Substitutions in a minibinder against a DUF4325 domain-containing protein

The target is a DUF4325 domain-containing protein from Candidatus Peregrinibacteria.

Target sequence: MILLMRNFGEKLDSRPAGREAWLAMQPRLREISPEEKMTLDFDGVLLLTPSFADEFVTRLLTEYPQRVILKSTNRNVTVQKTLEFLRETWERKPDMQ

Starting binder sequence: PSELTRIALSALKAIKEGKYKEAYNALEQLKSELEKVIANGGNSDYKIALTFVNVAIQDVKDGVGDRKKEVIFNIDVILFILEELQ

Co-folded model of the target and the binder:
């Protein structure tokens, strides 16, 4: 499954927005097979903050361990810095492309 | 350093020292100054900085708590952007 993060907006900058993105994905997440990986593609995202990423990316990594790939993470400085900052807090580091 | 950078540094210092009312006041001042720059034709990088200022303001309003490192990170991003603009 490939998820284009800009579908939640070009600016991913609040906890409420992260929680809404999480809730919006629940029907699809319940339908994926146990061996299926999820790719979060940050192409086209203009801004990412830790507050949004904690409510969505961190939570996804916690609930779907070893099943998350982060893609296009170095195309925008705020995306890169935010994911690098949070990566130091994650127990298992996801693949980042 | 620029006026924007000096205000951002004062907010950062206030956060590190646990002076959250002072941090809030500095961040609101920074917001006001960034809004003036944007109104006078500042580029999209100023708008990105303003977004992180608004996030930091909300963090302080919600109470910094265990998220002090996150608030510092948000202000460090503001500083990085402002330095690239100079």
């Amino acid at each position: 499954m490939i998820l284009l993060m800009r579908n939640f907006g070009e600016k991913l900058d609040s906890r409420p927005a992260g929680r809404e993105a999480w809730l919006a994905m629940q029907p699809r997440l319940r339908e994926i097979s146990p061996e299926e990986k999820m790719t979060l593609d940050f192409d086209g995202v203009l801004l990412l903050t830790p507050s949004f990423a904690d409510e969505f990316v961190t939570r996804l990594l916690t609930e779907y361990p070893q099943r998350v790939i982060l893609k296009s993470t170095n195309r925008n400085v705020t995306v890169q810095k935010t994911l690098e900052f949070l990566r130091e807090t994650w127990e298992r580091k996801p693949d980042m492309q | 350093p620029s006026e924007l950078t000096r205000i951002a540094l004062s907010a950062l210092k206030a956060i590190k020292e646990g002076k959250y009312k002072e941090a809030y006041n500095a961040l609101e001042q920074l917001k006001s100054e960034l809004e003036k720059v944007i109104a006078n034709g500042g580029n999209s990088d100023y708008k990105i900085a303003l977004t992180f200022v608004n996030v930091a303001i909300q963090d302080v309003k919600d109470g910094v708590g265990d998220r002090k490192k996150e608030v510092i990170f948000n202000i460090d991003v503001i500083l990085f952007i402002l330095e690239e603009l100079q």

All structures and binding outcomes here are computed predictions, not experimental measurements.

1. R67K+V77L within the binding region of the binder is predicted to disfavor binding. Leucine rests against target T78 and K81, which valine only grazes, and K67 no longer holds a positive charge near target R15. Both changes look helpful, so the contacts do not explain the loss. The starting design stays.

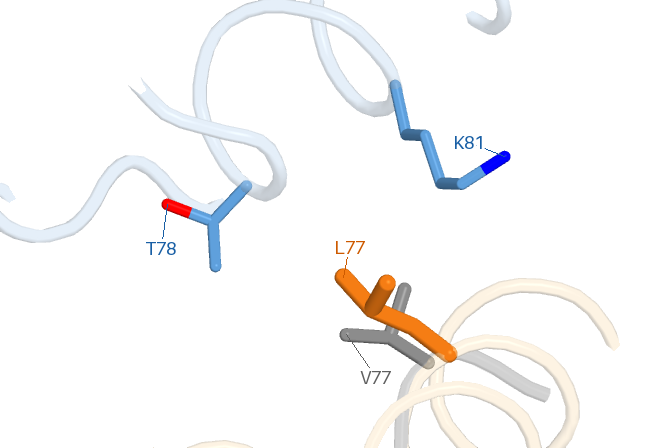
V77L beside target T78 and K81, with the old side chain gray, the new one orange and target residues blue. Dashes in these pictures mark polar contacts in a single prediction; the text goes by what most predictions agree on, which may be fewer bonds.

2. The A23G+V55D variant gains predicted affinity. On helix 3, V55 only skims target D13, T49 and S51, whereas D55 hydrogen bonds to S51, suggesting that this polar patch suits a polar partner. Binder E70 meanwhile loses its salt bridge to target R15 and its contact with P50. Position 23 has no lasting target contact, though it may contribute indirectly. Both substitutions are carried forward.

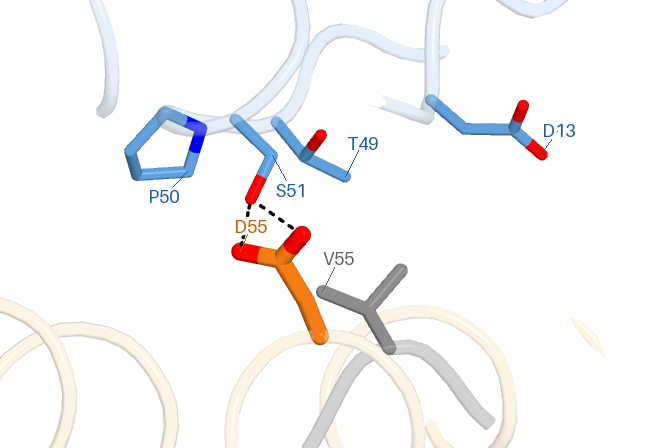
V55D with target D13, T49, P50 and S51.

3. Introducing L4A+E70F+V77I is expected to raise binding. On helix 4, E70 lies against only target F85, while F70 reaches P50, D54, F85 and L86. An aromatic ring plausibly suits this largely hydrophobic patch better than a carboxylate near an aspartate. I77 settles against target T78 and K81, and position 4 stays out of contact. Binder F52 and N74 also gain target P50, and binder R67 leans on target R15. All three substitutions are kept, their separate effects unknown.

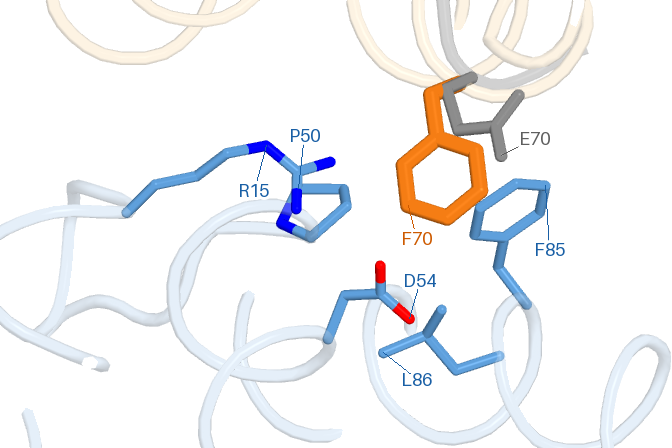
E70F with target R15, P50, D54, F85 and L86.

4. With F52N+D55R, the modelled complex seems far more loosely bound than with the best design so far, and the binder cannot be placed reliably. Asparagine removes the ring covering target L47, T49, P50 and T78, while arginine puts a long cation where aspartate bonds to target S51. Either could be responsible, and neither is kept.

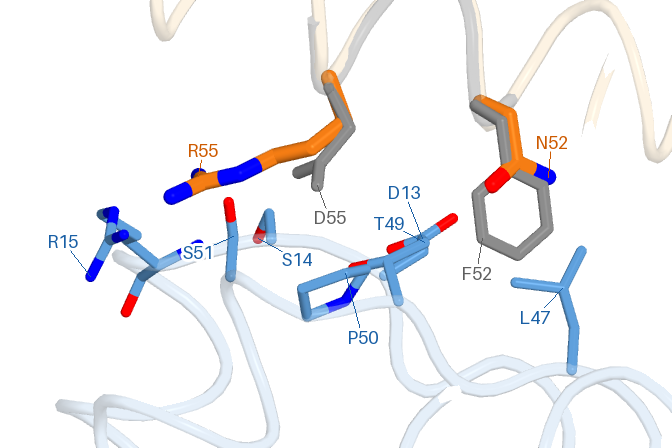
F52N+D55R laid onto the earlier design's pose, near target D13, R15, L47, T49 and S51.

5. The short version for T51W+N74Y+I77Y: much worse predicted binding. W51 trades target D13 for K11, Y74 adds a hydrogen bond to the backbone of target S51, and Y77 keeps target K81 but loses T78. Binder I48 and F52 come away from target L47, and F52 from target T78, so the larger rings may prop the surfaces apart.

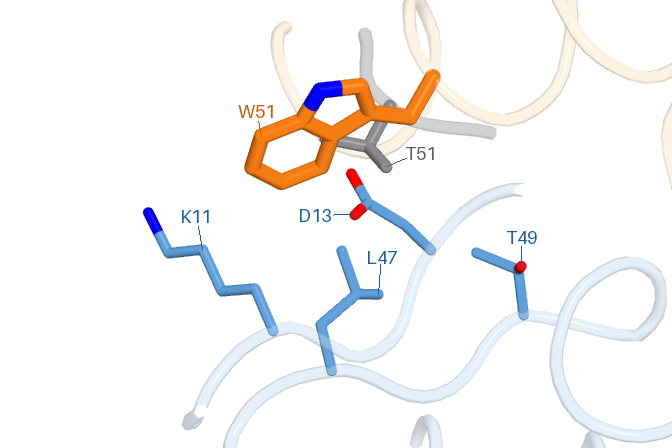
T51W with target K11, D13, L47 and T49.

6. D55V+D59Q+K69W in the binding region strongly disfavors binding in the model. The hydrogen bond from D55 to target S51 and the salt bridge from D59 to target R15 both disappear. The binder adopts a different pose, with position 69 meeting target L47 instead of F85. The two aspartates may help orient it, though the tryptophan could also drive the move.

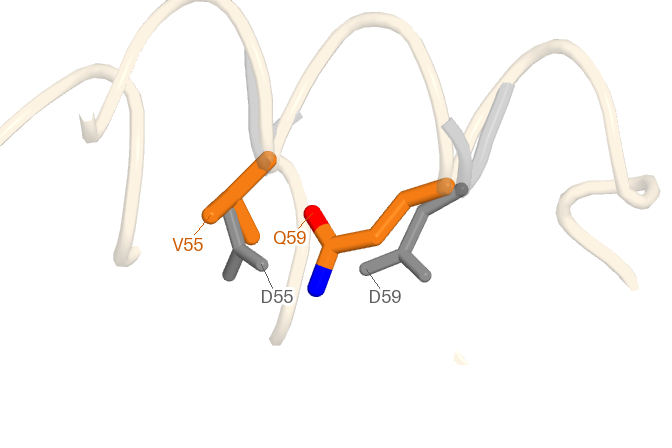
D55V+D59Q, with the old binder laid onto the new pose and no target residue close enough to draw.

7. The D55V+R67K+F70E variant loses much of its predicted affinity. V55 cannot hydrogen bond to target S51, E70 gives up target D54 and L86, and K67 stays near the like charge of target R15 without resting on it. The salt bridge from binder D59 also goes. Restoring the starting residues at 55 and 70 probably undoes the earlier gains.

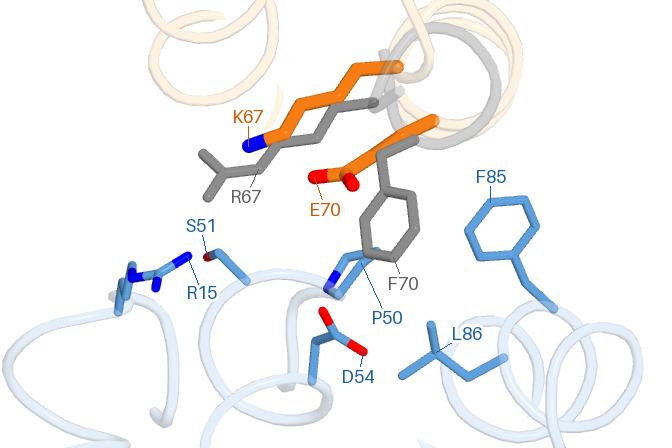
R67K+F70E with target R15, P50, D54, F85 and L86.

8. Introducing R67K+F73L is predicted to lower binding sharply. K67 meets target R15 much as arginine does. L73 retains target P50 and F85 and adds L86, but loses K81 and T82. Binder K69 and F70 both leave target F85, so despite new contacts elsewhere, the F73 ring seems to support the packing around it.

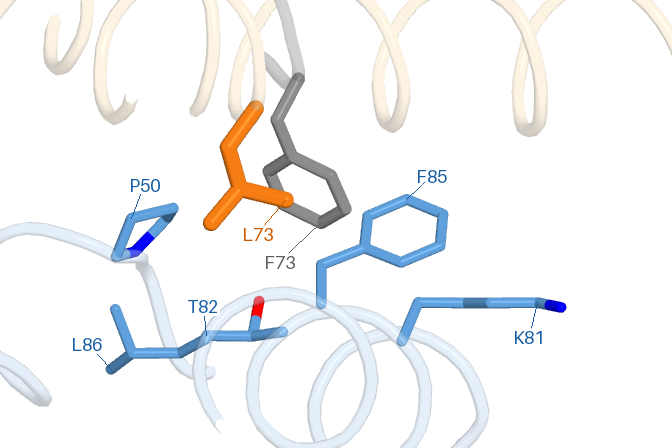
F73L with target P50, K81, T82, F85 and L86.

9. With R67K+F80E, the modelled complex seems about as tightly bound. K67 forms a salt bridge with target D54, and E80 exchanges the ring's contacts with target V77 and K81 for a salt bridge to K81. Charge pairing may offset the lost packing. The best design so far remains variant 3.

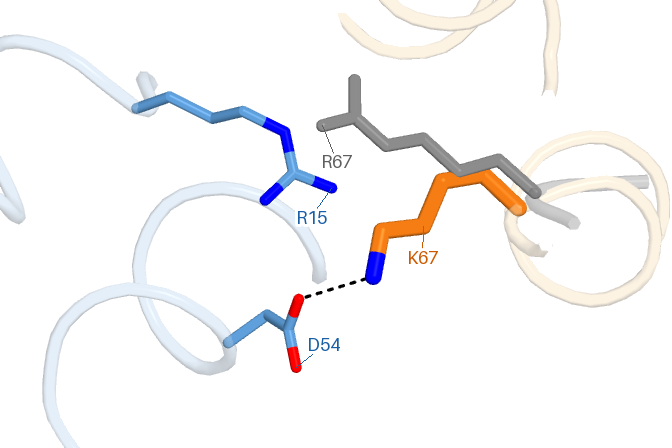
R67K with target R15 and D54.

10. The short version for R67D+I77R: binding is expected to be far worse. Although opposite in charge to target R15, D67 makes no stable contact. R77 loses target T78 and lies against K81, where a second positive charge may be unwelcome. Binder I48, F52 and F80 also lose target L47, P50 and V77, respectively.

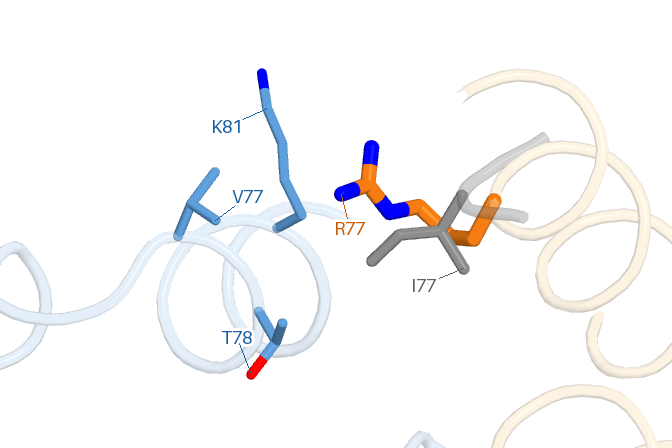
I77R with target V77, T78 and K81.

11. D55N+K69L+F73A within the binding region is computed to disfavor binding. N55 keeps the hydrogen bond to target S51 and adds bonds to T49 and the D13 backbone. However, A73 falls short of target K81 and T82, and L69 only brushes target F85, against which lysine rests. The added hydrogen bonds apparently fail to repay the lost packing.

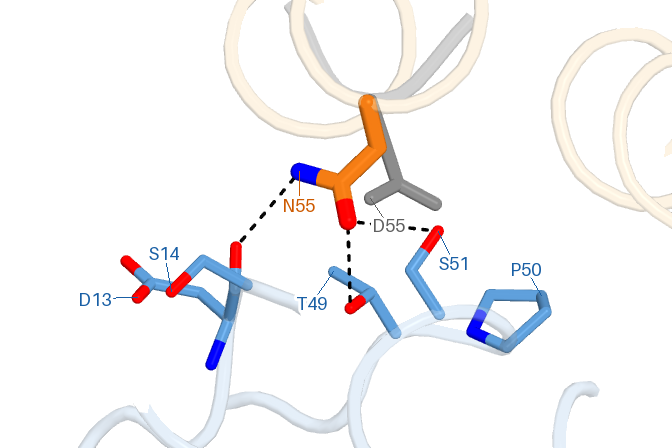
D55N with target D13, S14, T49, P50 and S51.

12. The N74F+I77D variant suffers a large drop in predicted affinity. No dependable bound arrangement emerges, so its contacts are unknown. In the best design so far, N74 touches target P50, and I77 touches target T78 and K81. Phenylalanine may crowd the former site, and a carboxylate may be costly to bury at the latter.

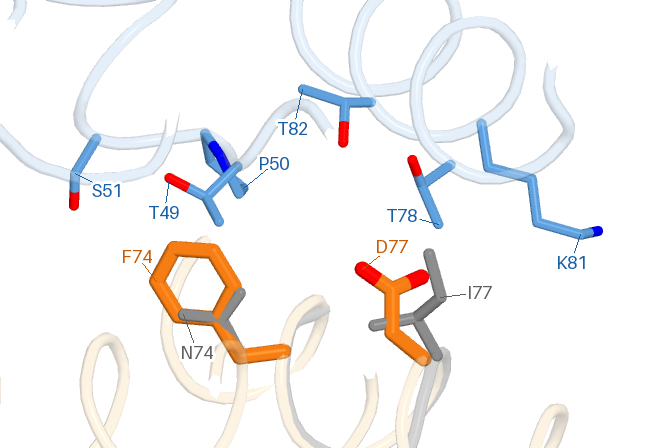
N74F+I77D laid onto the earlier design's pose, near target P50, T78 and K81.

13. Introducing F52S+F80L is expected to lower binding greatly. F52 spans target L47, T49, P50 and T78, while serine hardly reaches T49. L80 keeps target K81 and swaps V77 for T78. The binder shifts, gaining a salt bridge from D45 to target K11 but losing contacts made by its T51, D55 and R67. As in variant 4, removing F52 is a plausible cause, though not an isolated one.

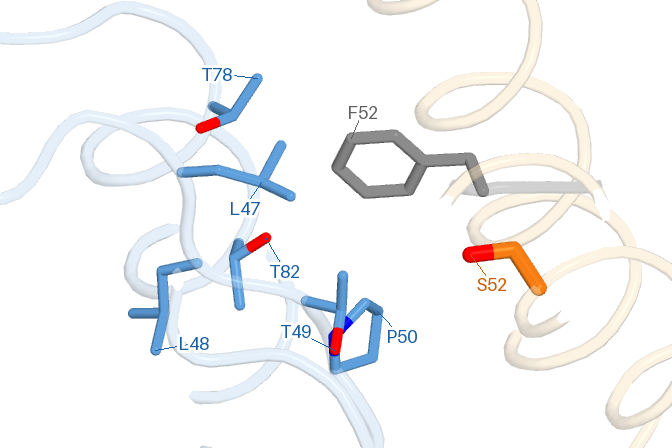
F52S with target L47, T49, P50 and T78.

14. With V53A+I78V, the modelled complex seems more tightly bound. Neither binder position has a persistent target contact before or after, so the contacts offer no explanation. Smaller side chains might change how helices 3 and 4 settle together. Both substitutions join the best design so far.

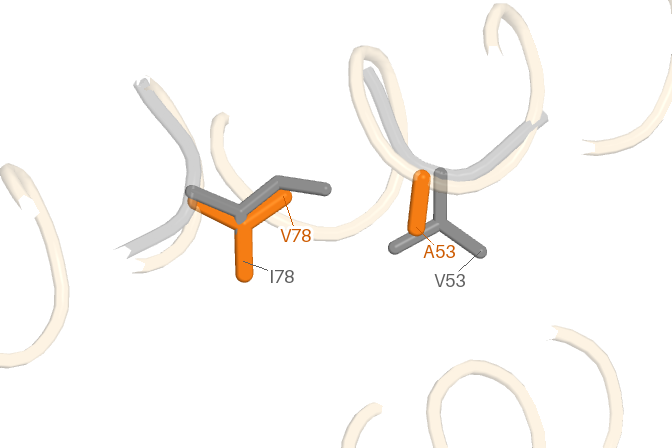
V53A+I78V, with no target residue close enough to draw.

15. The short version for I48F+N74I: far weaker predicted binding. Position 48 still meets target L47, and position 74 still meets target P50. Binder D55 and D59 gain hydrogen bonds, while I77 loses target K81. These modest changes do not readily account for so large a loss.

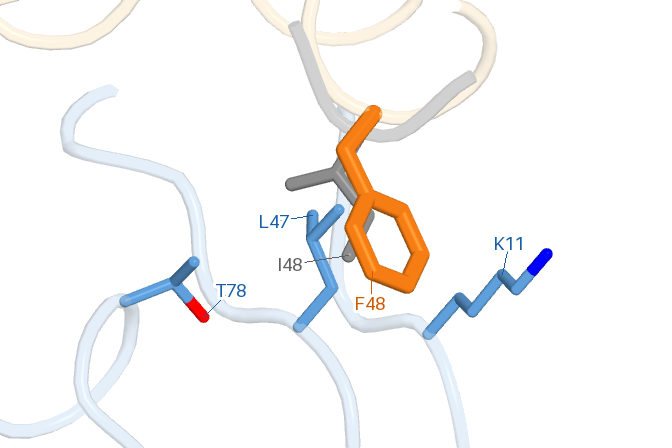
I48F with target K11, L47 and T78.

16. F70E+F73K in the binding region is predicted to disfavor binding heavily, and the binder's placement becomes uncertain. Charged side chains replace both rings that share target P50 and F85, probably leaving this hydrophobic surface without a suitable partner.

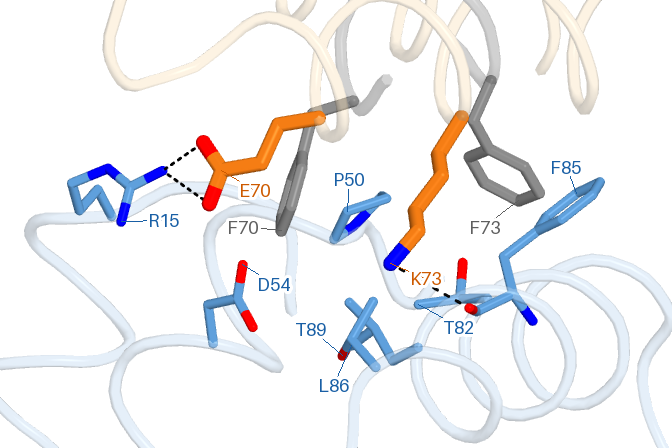
F70E+F73K with target P50, D54, T82, F85 and L86.

17. The D55Y+F73E variant loses a great deal of computed affinity and yields no trustworthy pose. Tyrosine may be too bulky for the site where D55 bonds to target S51, and glutamate is probably a poor replacement for a ring lying across target P50, K81, T82 and F85.

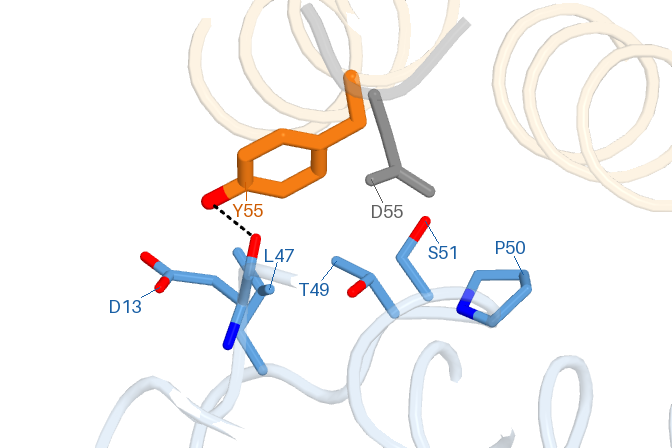
D55Y with target D13, L47, T49, P50 and S51.

18. Introducing F70E+I77M is predicted to lower binding. M77 adds target T78 to the contact with K81, but E70 retains only target F85 as a packing partner and sits near the negative charge of D54. Binder I48, F52 and D55 also lose contacts. Every variant containing F70E fares worse, which suggests that the ring matters.

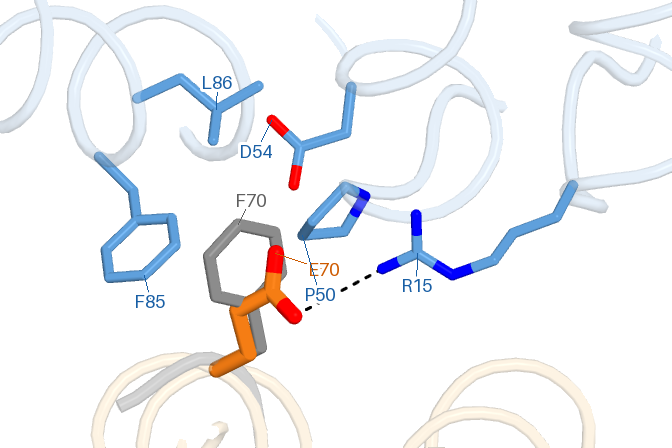
F70E with target R15, P50, D54, F85 and L86.

19. With T51I+D55L, the modelled complex seems much more loosely bound. I51 keeps target L47 but loses D13, and L55 keeps target T49 but lacks the hydrogen bond to S51. Binder I48 slips off target L47, and binder F52 and N74 off target P50. This stretch of helix 3 appears to need its small polar side chains.

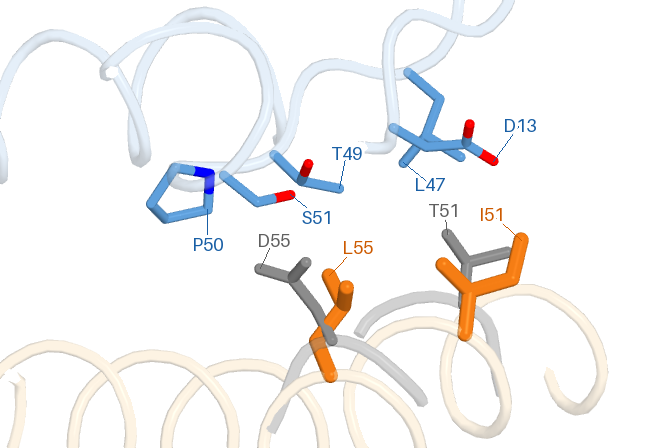
T51I+D55L with target D13, L47, T49 and S51.

The best design overall is variant 14, which carries L4A+A23G+V53A+V55D+E70F+V77I+I78V. It is predicted to bind far better than the start, with a confidently modelled interface.

Final binder sequence: PSEATRIALSALKAIKEGKYKEGYNALEQLKSELEKVIANGGNSDYKIALTFANDAIQDVKDGVGDRKKFVIFNIDIVLFILEELQ

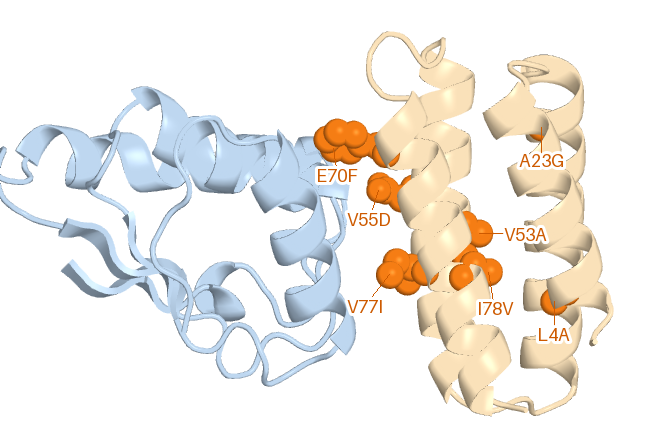
The final complex, with the target pale blue, the binder pale orange and side chains that differ from the start as orange spheres.

The predictions favor an aromatic core around target P50. Binder F52 extends it toward target L47, T49 and T78, F70 toward target F85 and L86, and F73 toward target K81, T82 and F85. Beside this core they favor a short hydrogen-bonding side chain at binder position 55, such as aspartate facing target S51. Around the edge, the preferred design keeps I48 and T51 at target L47, a compact N74 at target P50 and an aliphatic I77 at target K81. Binder position 80 tolerates glutamate, at least alongside R67K.

The predictions disfavor variants that shrink or charge the core rings, put hydrophobic or large residues at 55, or place a charge at 77. Larger or more hydrophobic residues at 48, 51 and 74 also appear only in poorer variants. Because every variant combines substitutions, these preferences are inferred from recurring patterns.